# Reading a minibinder interface on 6-carboxy-5,6,7,8-tetrahydropterin synthase

The target, bacterial 6-carboxy-5,6,7,8-tetrahydropterin synthase: MYSLKVVSYFSAAHRLRDYHGKCEVLHGHNWKVEVEIKAKEVGKNGMVMDFKVLKSLLRECLERLDHGYLNEIPPFDKENPTSELIARYIFKTLKDKVSSKASLGKVSVWESETTCASYWEND

The starting binder, 63 residues long: GFELEDDMTAEEAAEAAREYIREHPDDPRLAIIVLRAWGKIAARETGDESIEEFVEREIEELQ

The two are predicted to dock like this:
Amino acid sequence: MYSLKVVSYFSAAHRLRDYHGKCEVLHGHNWKVEVEIKAKEVGKNGMVMDFKVLKSLLRECLERLDHGYLNEIPPFDKENPTSELIARYIFKTLKDKVSSKASLGKVSVWESETTCASYWEND
Amino acid sequence: GFELEDDMTAEEAAEAAREYIREHPDDPRLAIIVLRAWGKIAARETGDESIEEFVEREIEELQ
Repeated sequence: MYSLKVVSYFSAAHRLRDYHGKCEVLHGHNWKVEVEIKAKEVGKNGMVMDFKVLKSLLRECLERLDHGYLNEIPPFDKENPTSELIARYIFKTLKDKVSSKASLGKVSVWESETTCASYWEND
Repeated sequence: GFELEDDMTAEEAAEAAREYIREHPDDPRLAIIVLRAWGKIAARETGDESIEEFVEREIEELQ
């Protein structure tokens, strides 16, 4: 098995809703995003996928969130924009854009240097 | 992270953003993003569109 990982960043504001529907204080974070892909084999050139292509796909996904107020960006106009649900959103957005010879492994979002939420799906 | 409270005045929110940028001169983005979101929310909730106009002028000065 081979694994590739790329890292990118986005910054945004959000307000989390408590179970009473009351919004927390308006927060901003610099999120670090890690994306892993997996493959059983490399291509003829010895690569699973070009890192530049994978980074570009991730950047395109994050551009929708970057510099924004997440609570106004679907699906977060209806779902709480938690780090857990941000990781899931990124995973669901990318899963069908990765090469047919590779699969998306795990998406990890770091809300700070010490706190991380991850999402993945079993094959 | 950077945060702003709902019950601030627009001037207090702008000052908080300026203070954050003085403390984080390498990365002013977070303050700008949060202040802009704050101004939009405050204008909507109070019905006072001048709040958003004031905030956007302050953001221009921060960049």

The binder's strand pairs with a target strand, making backbone hydrogen bonds from F2 and L4 to target G28 and L26. Its second helix lays L30, I33, V34, A37, W38 and I41 across a surface that includes target S11, A12, L26, H67 and Y69. Acidic and basic side chains nearby reach target R15 and E72.

All structures here, and all verdicts on binding, come from computation rather than measurement. Each trial makes one or more swaps in the baseline, the best design so far. Residues belong to the binder unless marked as the target's.

## The strand and the helix face

Problem: Is the predicted effect of E3D+I41R on affinity enhancing, neutral or detrimental?

Solution: Strongly detrimental. D3 keeps the contacts of E3 and adds a hydrogen bond to target H27. I41, however, rests against target R15, L26 and Y69, whereas R41 gives up that packing and brings a positive charge near target R15. Repulsion and lost packing are plausible causes, though neither swap is tested alone.

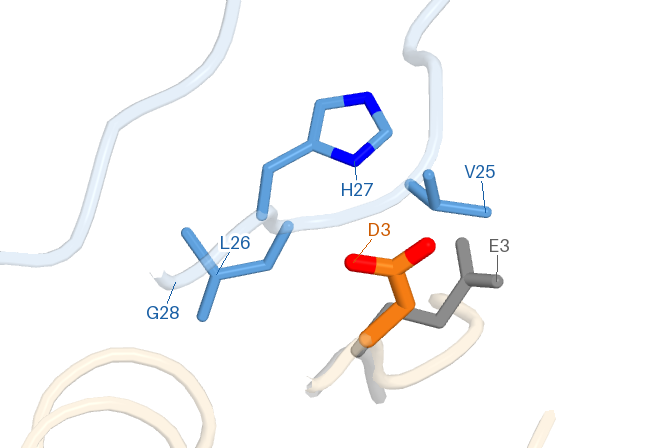
E3D beside target V25, L26, H27 and G28, with the old side chain gray, the new one orange and target residues blue. In every panel, a dashed line is a polar contact in that particular model; only those that persist from model to model count as bonds in the text.

Problem: Explain what E3S+P28A does to binding.

Solution: It enhances predicted binding, and both swaps enter the baseline. E3 lies against target V25 and H27, while the small hydroxyl-bearing S3 hydrogen-bonds to that histidine. Neither proline nor alanine at position 28 holds a lasting target contact, so any effect there may act through the helix. Elsewhere, R29 gains a salt bridge to target D66 and I33 leaves target A13. The credit cannot be divided.

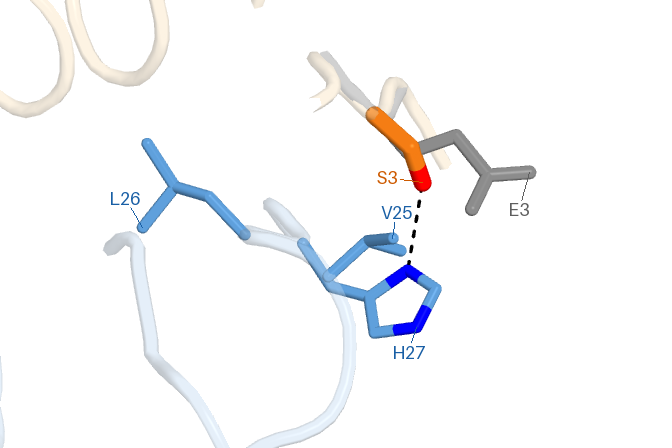
E3S with target V25, L26 and H27.

Problem: Does the E5R variant retain less affinity than the baseline?

Solution: No, its computed affinity is about the same, and E5 stays. Either side chain only grazes target V25, which may be why reversing the charge matters little. D6 also loses its salt bridge to target R15, at no evident cost.

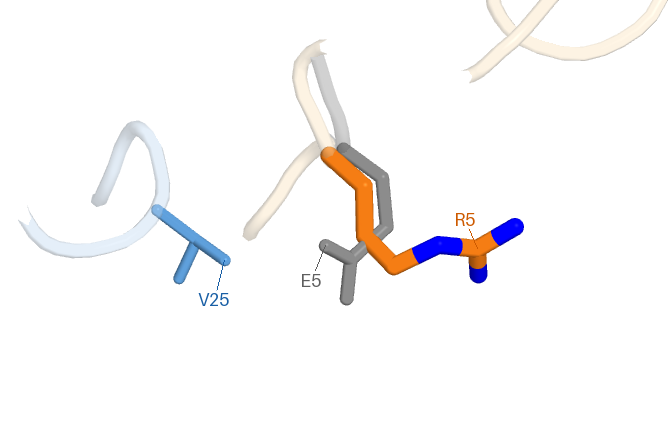
E5R next to target V25.

Problem: If the baseline acquires D6N+L30G, which way does binding move?

Solution: Sharply downward, by prediction. N6 replaces the salt bridge to target R15 with a hydrogen bond. L30 covers target G28, H29 and N30, which glycine cannot reach, and R29 loses its hydrogen bond to target S11. Glycine also tends to loosen helices, making it the likelier culprit.

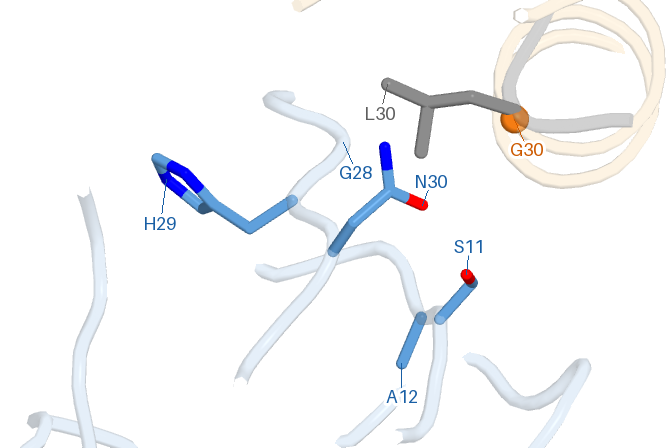
L30G with target G28, H29 and N30.

Problem: How would you classify the effect of I33S+R44S on affinity?

Solution: Highly detrimental in the model. I33 spans target S11, A12 and H67, but serine reaches only the alanine. S44 gives up the salt bridge to target E72, and R29 loses its bond to target S11. Shortening either side chain could contribute.

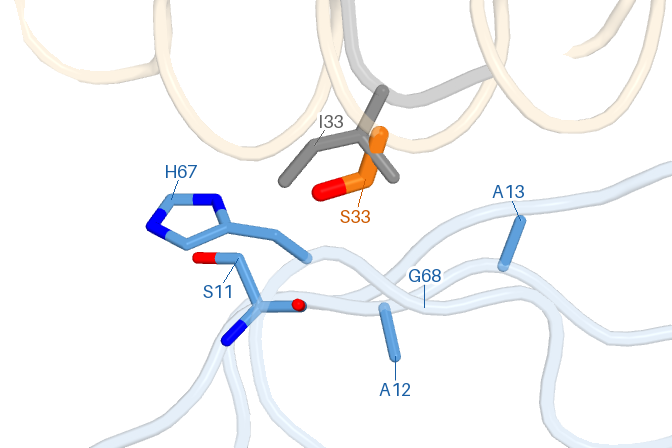
I33S among target S11, A12 and H67.

## The loops and their neighbors

Problem: What does D6E+D27H do to binding?

Solution: It impairs predicted binding. E6 preserves the salt bridge to target R15, but the binder's new histidine only brushes target N30, to which D27 hydrogen-bonds. That missing bond is the more apparent explanation.

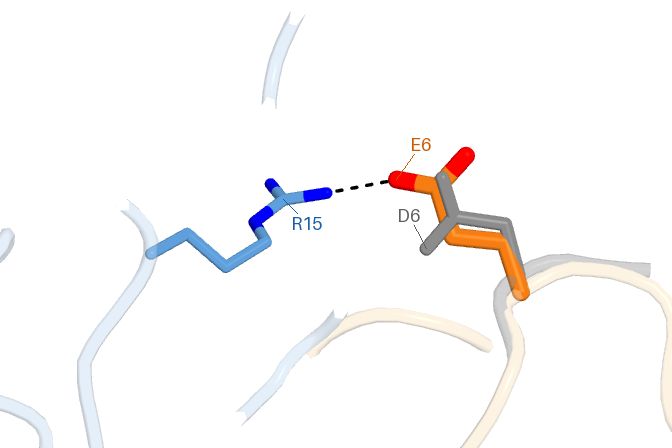
D6E beside target R15.

Problem: Does the D27N variant hold less affinity than the baseline?

Solution: No, it is expected to hold about the same, so D27 remains. Asparagine has nearly the shape of aspartate and keeps the hydrogen bond to target N30. This suggests that reach and hydrogen bonding matter more here than charge.

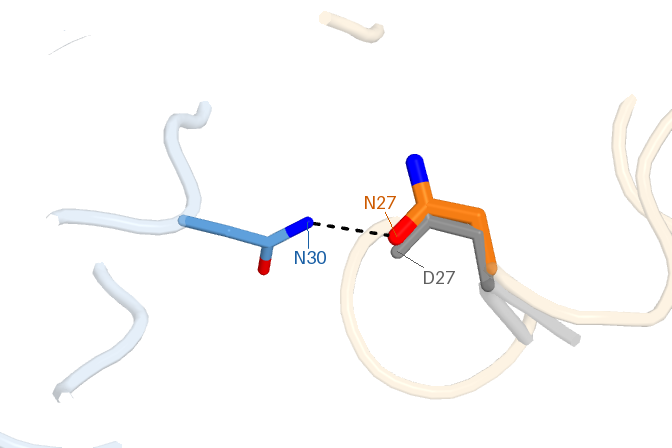
D27N beside target N30.

Problem: Suppose the baseline takes on E5R+D27N. Where does binding go?

Solution: Probably nowhere, as the prediction stays flat, and neither swap is kept. R5 still skims target V25 and N27 still bonds to target N30, just as each does separately.

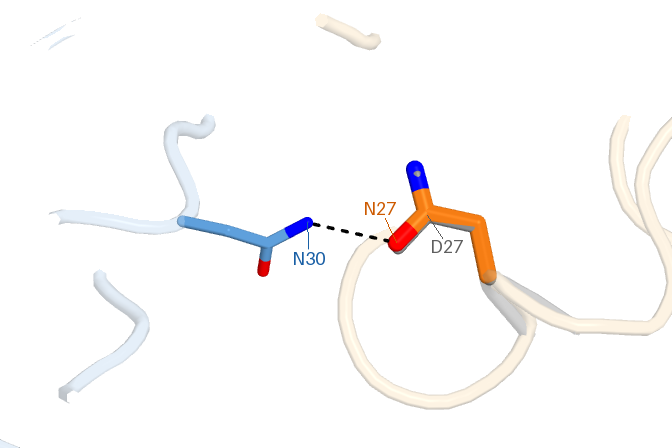
The D27N swap and target N30.

## The helix and the strand alongside it

Problem: Is L4A+R29K enhancing, neutral or detrimental?

Solution: Neutral for computed affinity, leaving the baseline as it is. Position 4 bonds to target L26 through its backbone, which alanine can do too. K29 keeps the salt bridge to target D66 and the contact with target H67, while resting against target S11 without arginine's hydrogen bond. I33 regains contact with target A13.

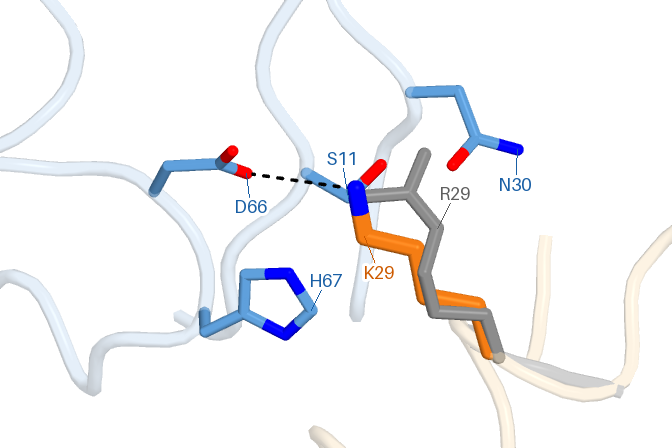
R29K with target S11, N30, D66 and H67.

Problem: Explain how R29M+K40R affects binding.

Solution: It enhances modelled binding, and the pair is carried forward. M29 stays against target H67 but gives up the hydrogen bond to target S11 and the salt bridge to target D66. Where K40 scarcely reaches target E72, R40 forms a salt bridge, presumably helped by its longer, broader charged end. That gain may outweigh the losses, or methionine may itself suit the histidine surface.

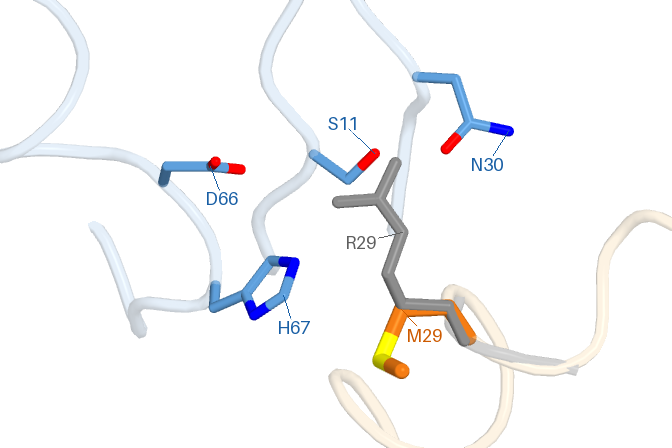
R29M with target S11, N30, D66 and H67.

Problem: Does the I33R variant retain less affinity than the baseline?

Solution: Yes, far less is predicted. Arginine still touches target S11 and H67, even hydrogen-bonding to the latter, but loses target A12. M29 also parts from target H67, and A37 from target L26. A long, charged side chain appears to fit poorly here and disturb the packing around it.

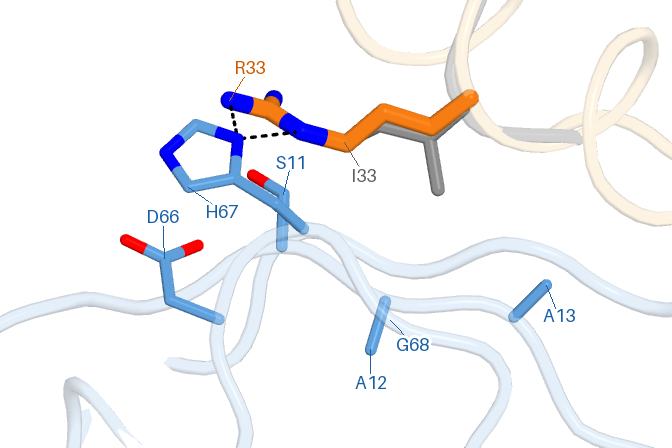
I33R among target S11, A12, A13 and H67.

Problem: With S3Q+D27S added to the baseline, in which direction does binding move?

Solution: Downward, according to the model. Q3 keeps the hydrogen bond to target H27 and adds packing against target V25 and H27. The short S27 loses the bond to target N30. As with histidine at position 27, that loss accompanies a decline, although the second swap leaves the cause uncertain.

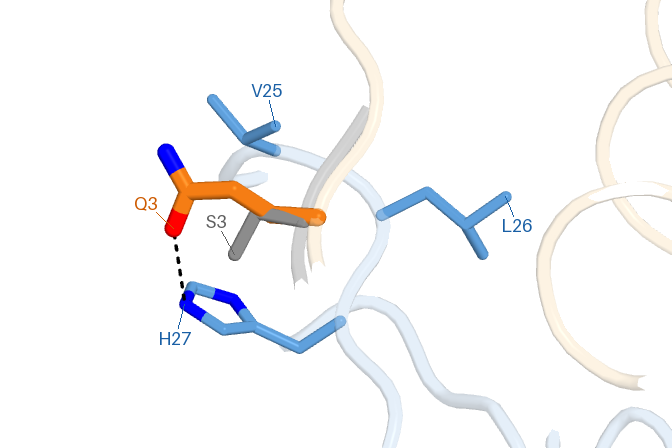
S3Q with target V25, L26 and H27.

## The charged end of the helix face

Problem: Classify the effect of E45R on affinity.

Solution: Neutral in the prediction, and E45 is retained. Glutamate forms a salt bridge with target R15, whereas arginine makes no persistent target contact. The bridge seems dispensable, as ion pairs often are when water competes for the charges.

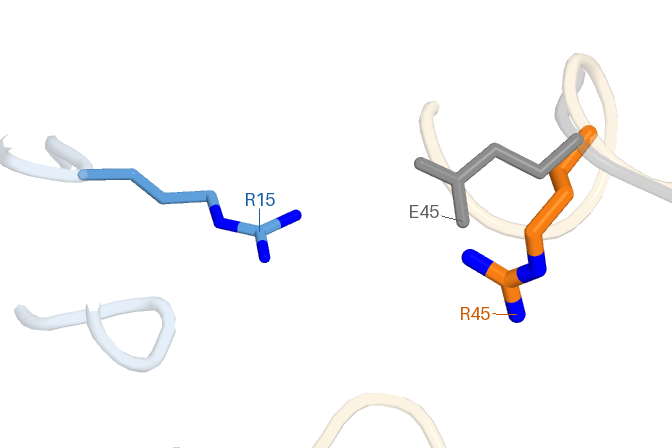
E45R near target R15.

Problem: What does R44K do to binding?

Solution: It leaves computed binding essentially unchanged, and R44 stays. Lysine makes only a glancing contact with target E72 in place of a salt bridge. R40 pairs with the same glutamate and may cushion the loss.

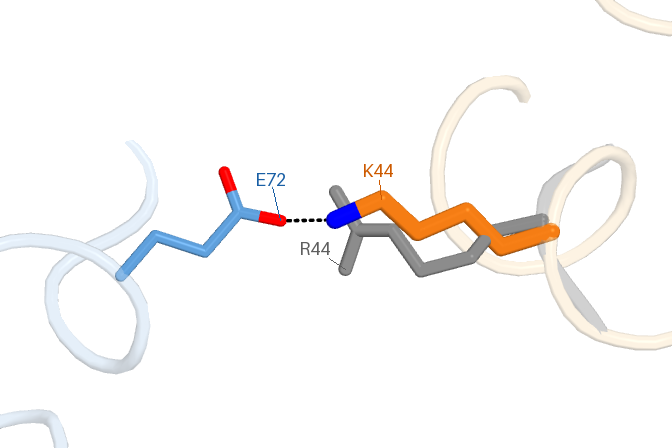
R44K near target E72.

## Around the target strand

Problem: Does the D27Q+V34A variant keep less affinity than the baseline?

Solution: Yes, much less is expected. Q27 loses the hydrogen bond to target N30. V34 sits against target L26, while alanine merely brushes target A13, L26 and G28. A37 and W38 also lose target L26, and S3 touches target H27 without its hydrogen bond. Such widespread changes suggest that the binder seats less well.

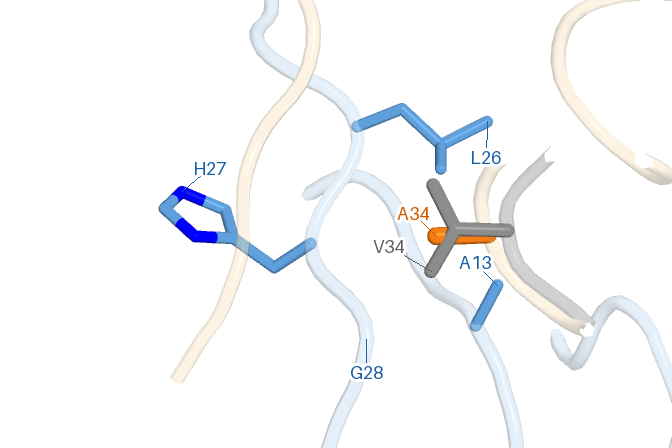
V34A with target A13, L26, H27 and G28.

Problem: If the baseline acquires L4F+D6P, where does binding head?

Solution: Downward, by prediction. F4 keeps the backbone bond to target L26, and P6 exchanges the salt bridge to target R15 for contact with target V25. I41 gains packing against target R15, while the S3 hydrogen bond to target H27 becomes simple contact. Proline's rigid backbone may distort the adjoining strand, but phenylalanine's bulk could also matter.

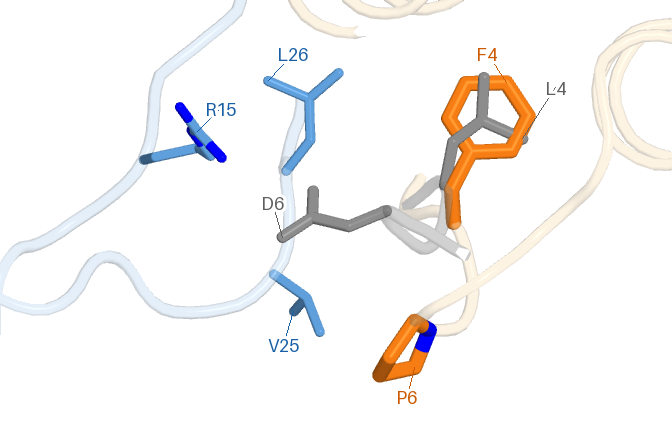
L4F+D6P with target R15, V25 and L26.

Problem: Is S3L+L30E enhancing, neutral or detrimental?

Solution: Severely detrimental to modelled affinity. L3 lies against target V25 and H27 but cannot make serine's hydrogen bond. E30 keeps target G28 while losing target H29 and N30, and E45 loses its bridge to target R15. Like the glycine trial, this suggests that position 30 needs nonpolar bulk, though neither trial isolates it.

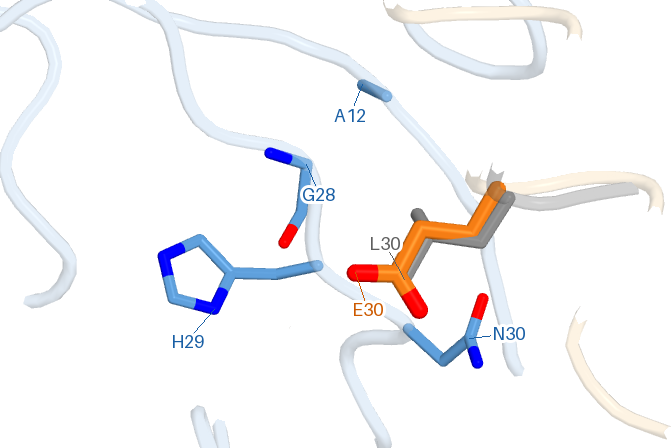
L30E among target A12, G28, H29 and N30.

Problem: Explain what I33T+W38Y does to binding.

Solution: It impairs predicted binding. Threonine, branched like isoleucine but smaller and more polar, keeps target A12 and H67 and loses target S11. Y38 hardly reaches target L26, against which the larger tryptophan rests. Thinner hydrophobic packing at either position could account for the decline.

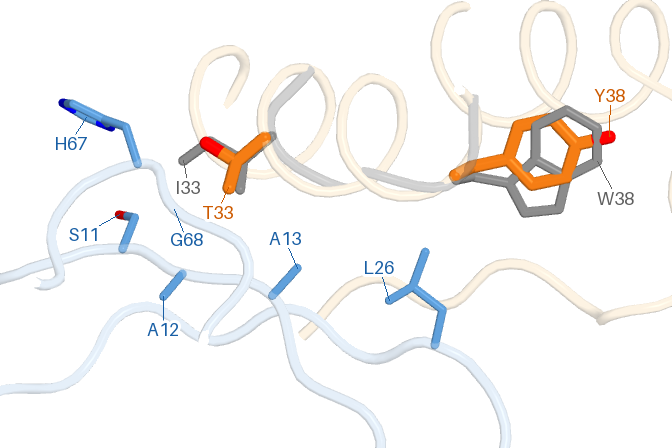
I33T+W38Y with target S11, A12, L26 and H67.

Problem: Does the D6M variant retain less affinity than the baseline?

Solution: No, it is predicted to hold more, and it becomes the baseline. Position 6 trades its salt bridge to target R15 for a backbone hydrogen bond to target E24, while A37 loses contact with target L26. Methionine may let the loop extend the strand pairing, but the contacts do not show why this side chain would do so.

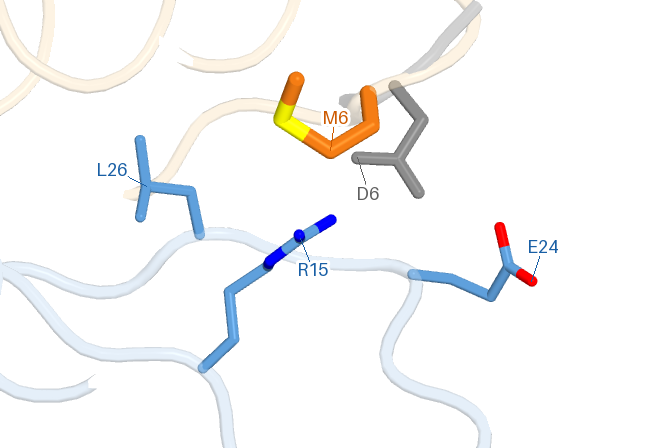
D6M with target R15, E24 and L26.

## The whole interface

The best design carries E3S+D6M+P28A+R29M+K40R. Its predicted binding is far better than that of the starting binder, and its interface is modelled with confidence.

Its sequence: GFSLEMDMTAEEAAEAAREYIREHPDDAMLAIIVLRAWGRIAARETGDESIEEFVEREIEELQ

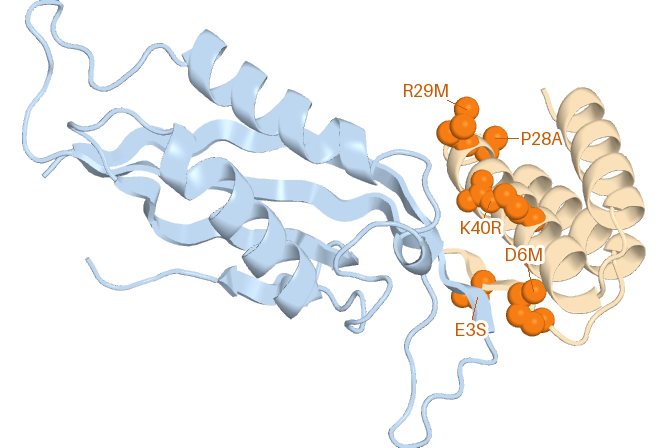
The whole complex, with the target pale blue, the binder pale orange and side chains that differ from the start as orange spheres.

The predictions favor backbone pairing from binder positions 2, 4 and 6 to target G28, L26 and E24, with methionine preferred over aspartate at 6. They also favor a hydrophobic helix face: L30 over target G28 to N30, I33 against target S11, A12 and H67, and V34, W38 and I41 around target L26. On that face, only I33 is tested alone.

Among polar contacts, they favor aspartate or asparagine at 27 for target N30, serine at 3 for target H27, and arginine at 40 for target E72. The last two are supported only together with A28 and M29, respectively. Positions 5 and 45 tolerate charge reversal, and 44 tolerates lysine.

The predictions argue against shrinking the hydrophobic face or placing charges within it, including a positive one at 41 beside target R15, and against side chains at 27 that give up the hydrogen bond to target N30.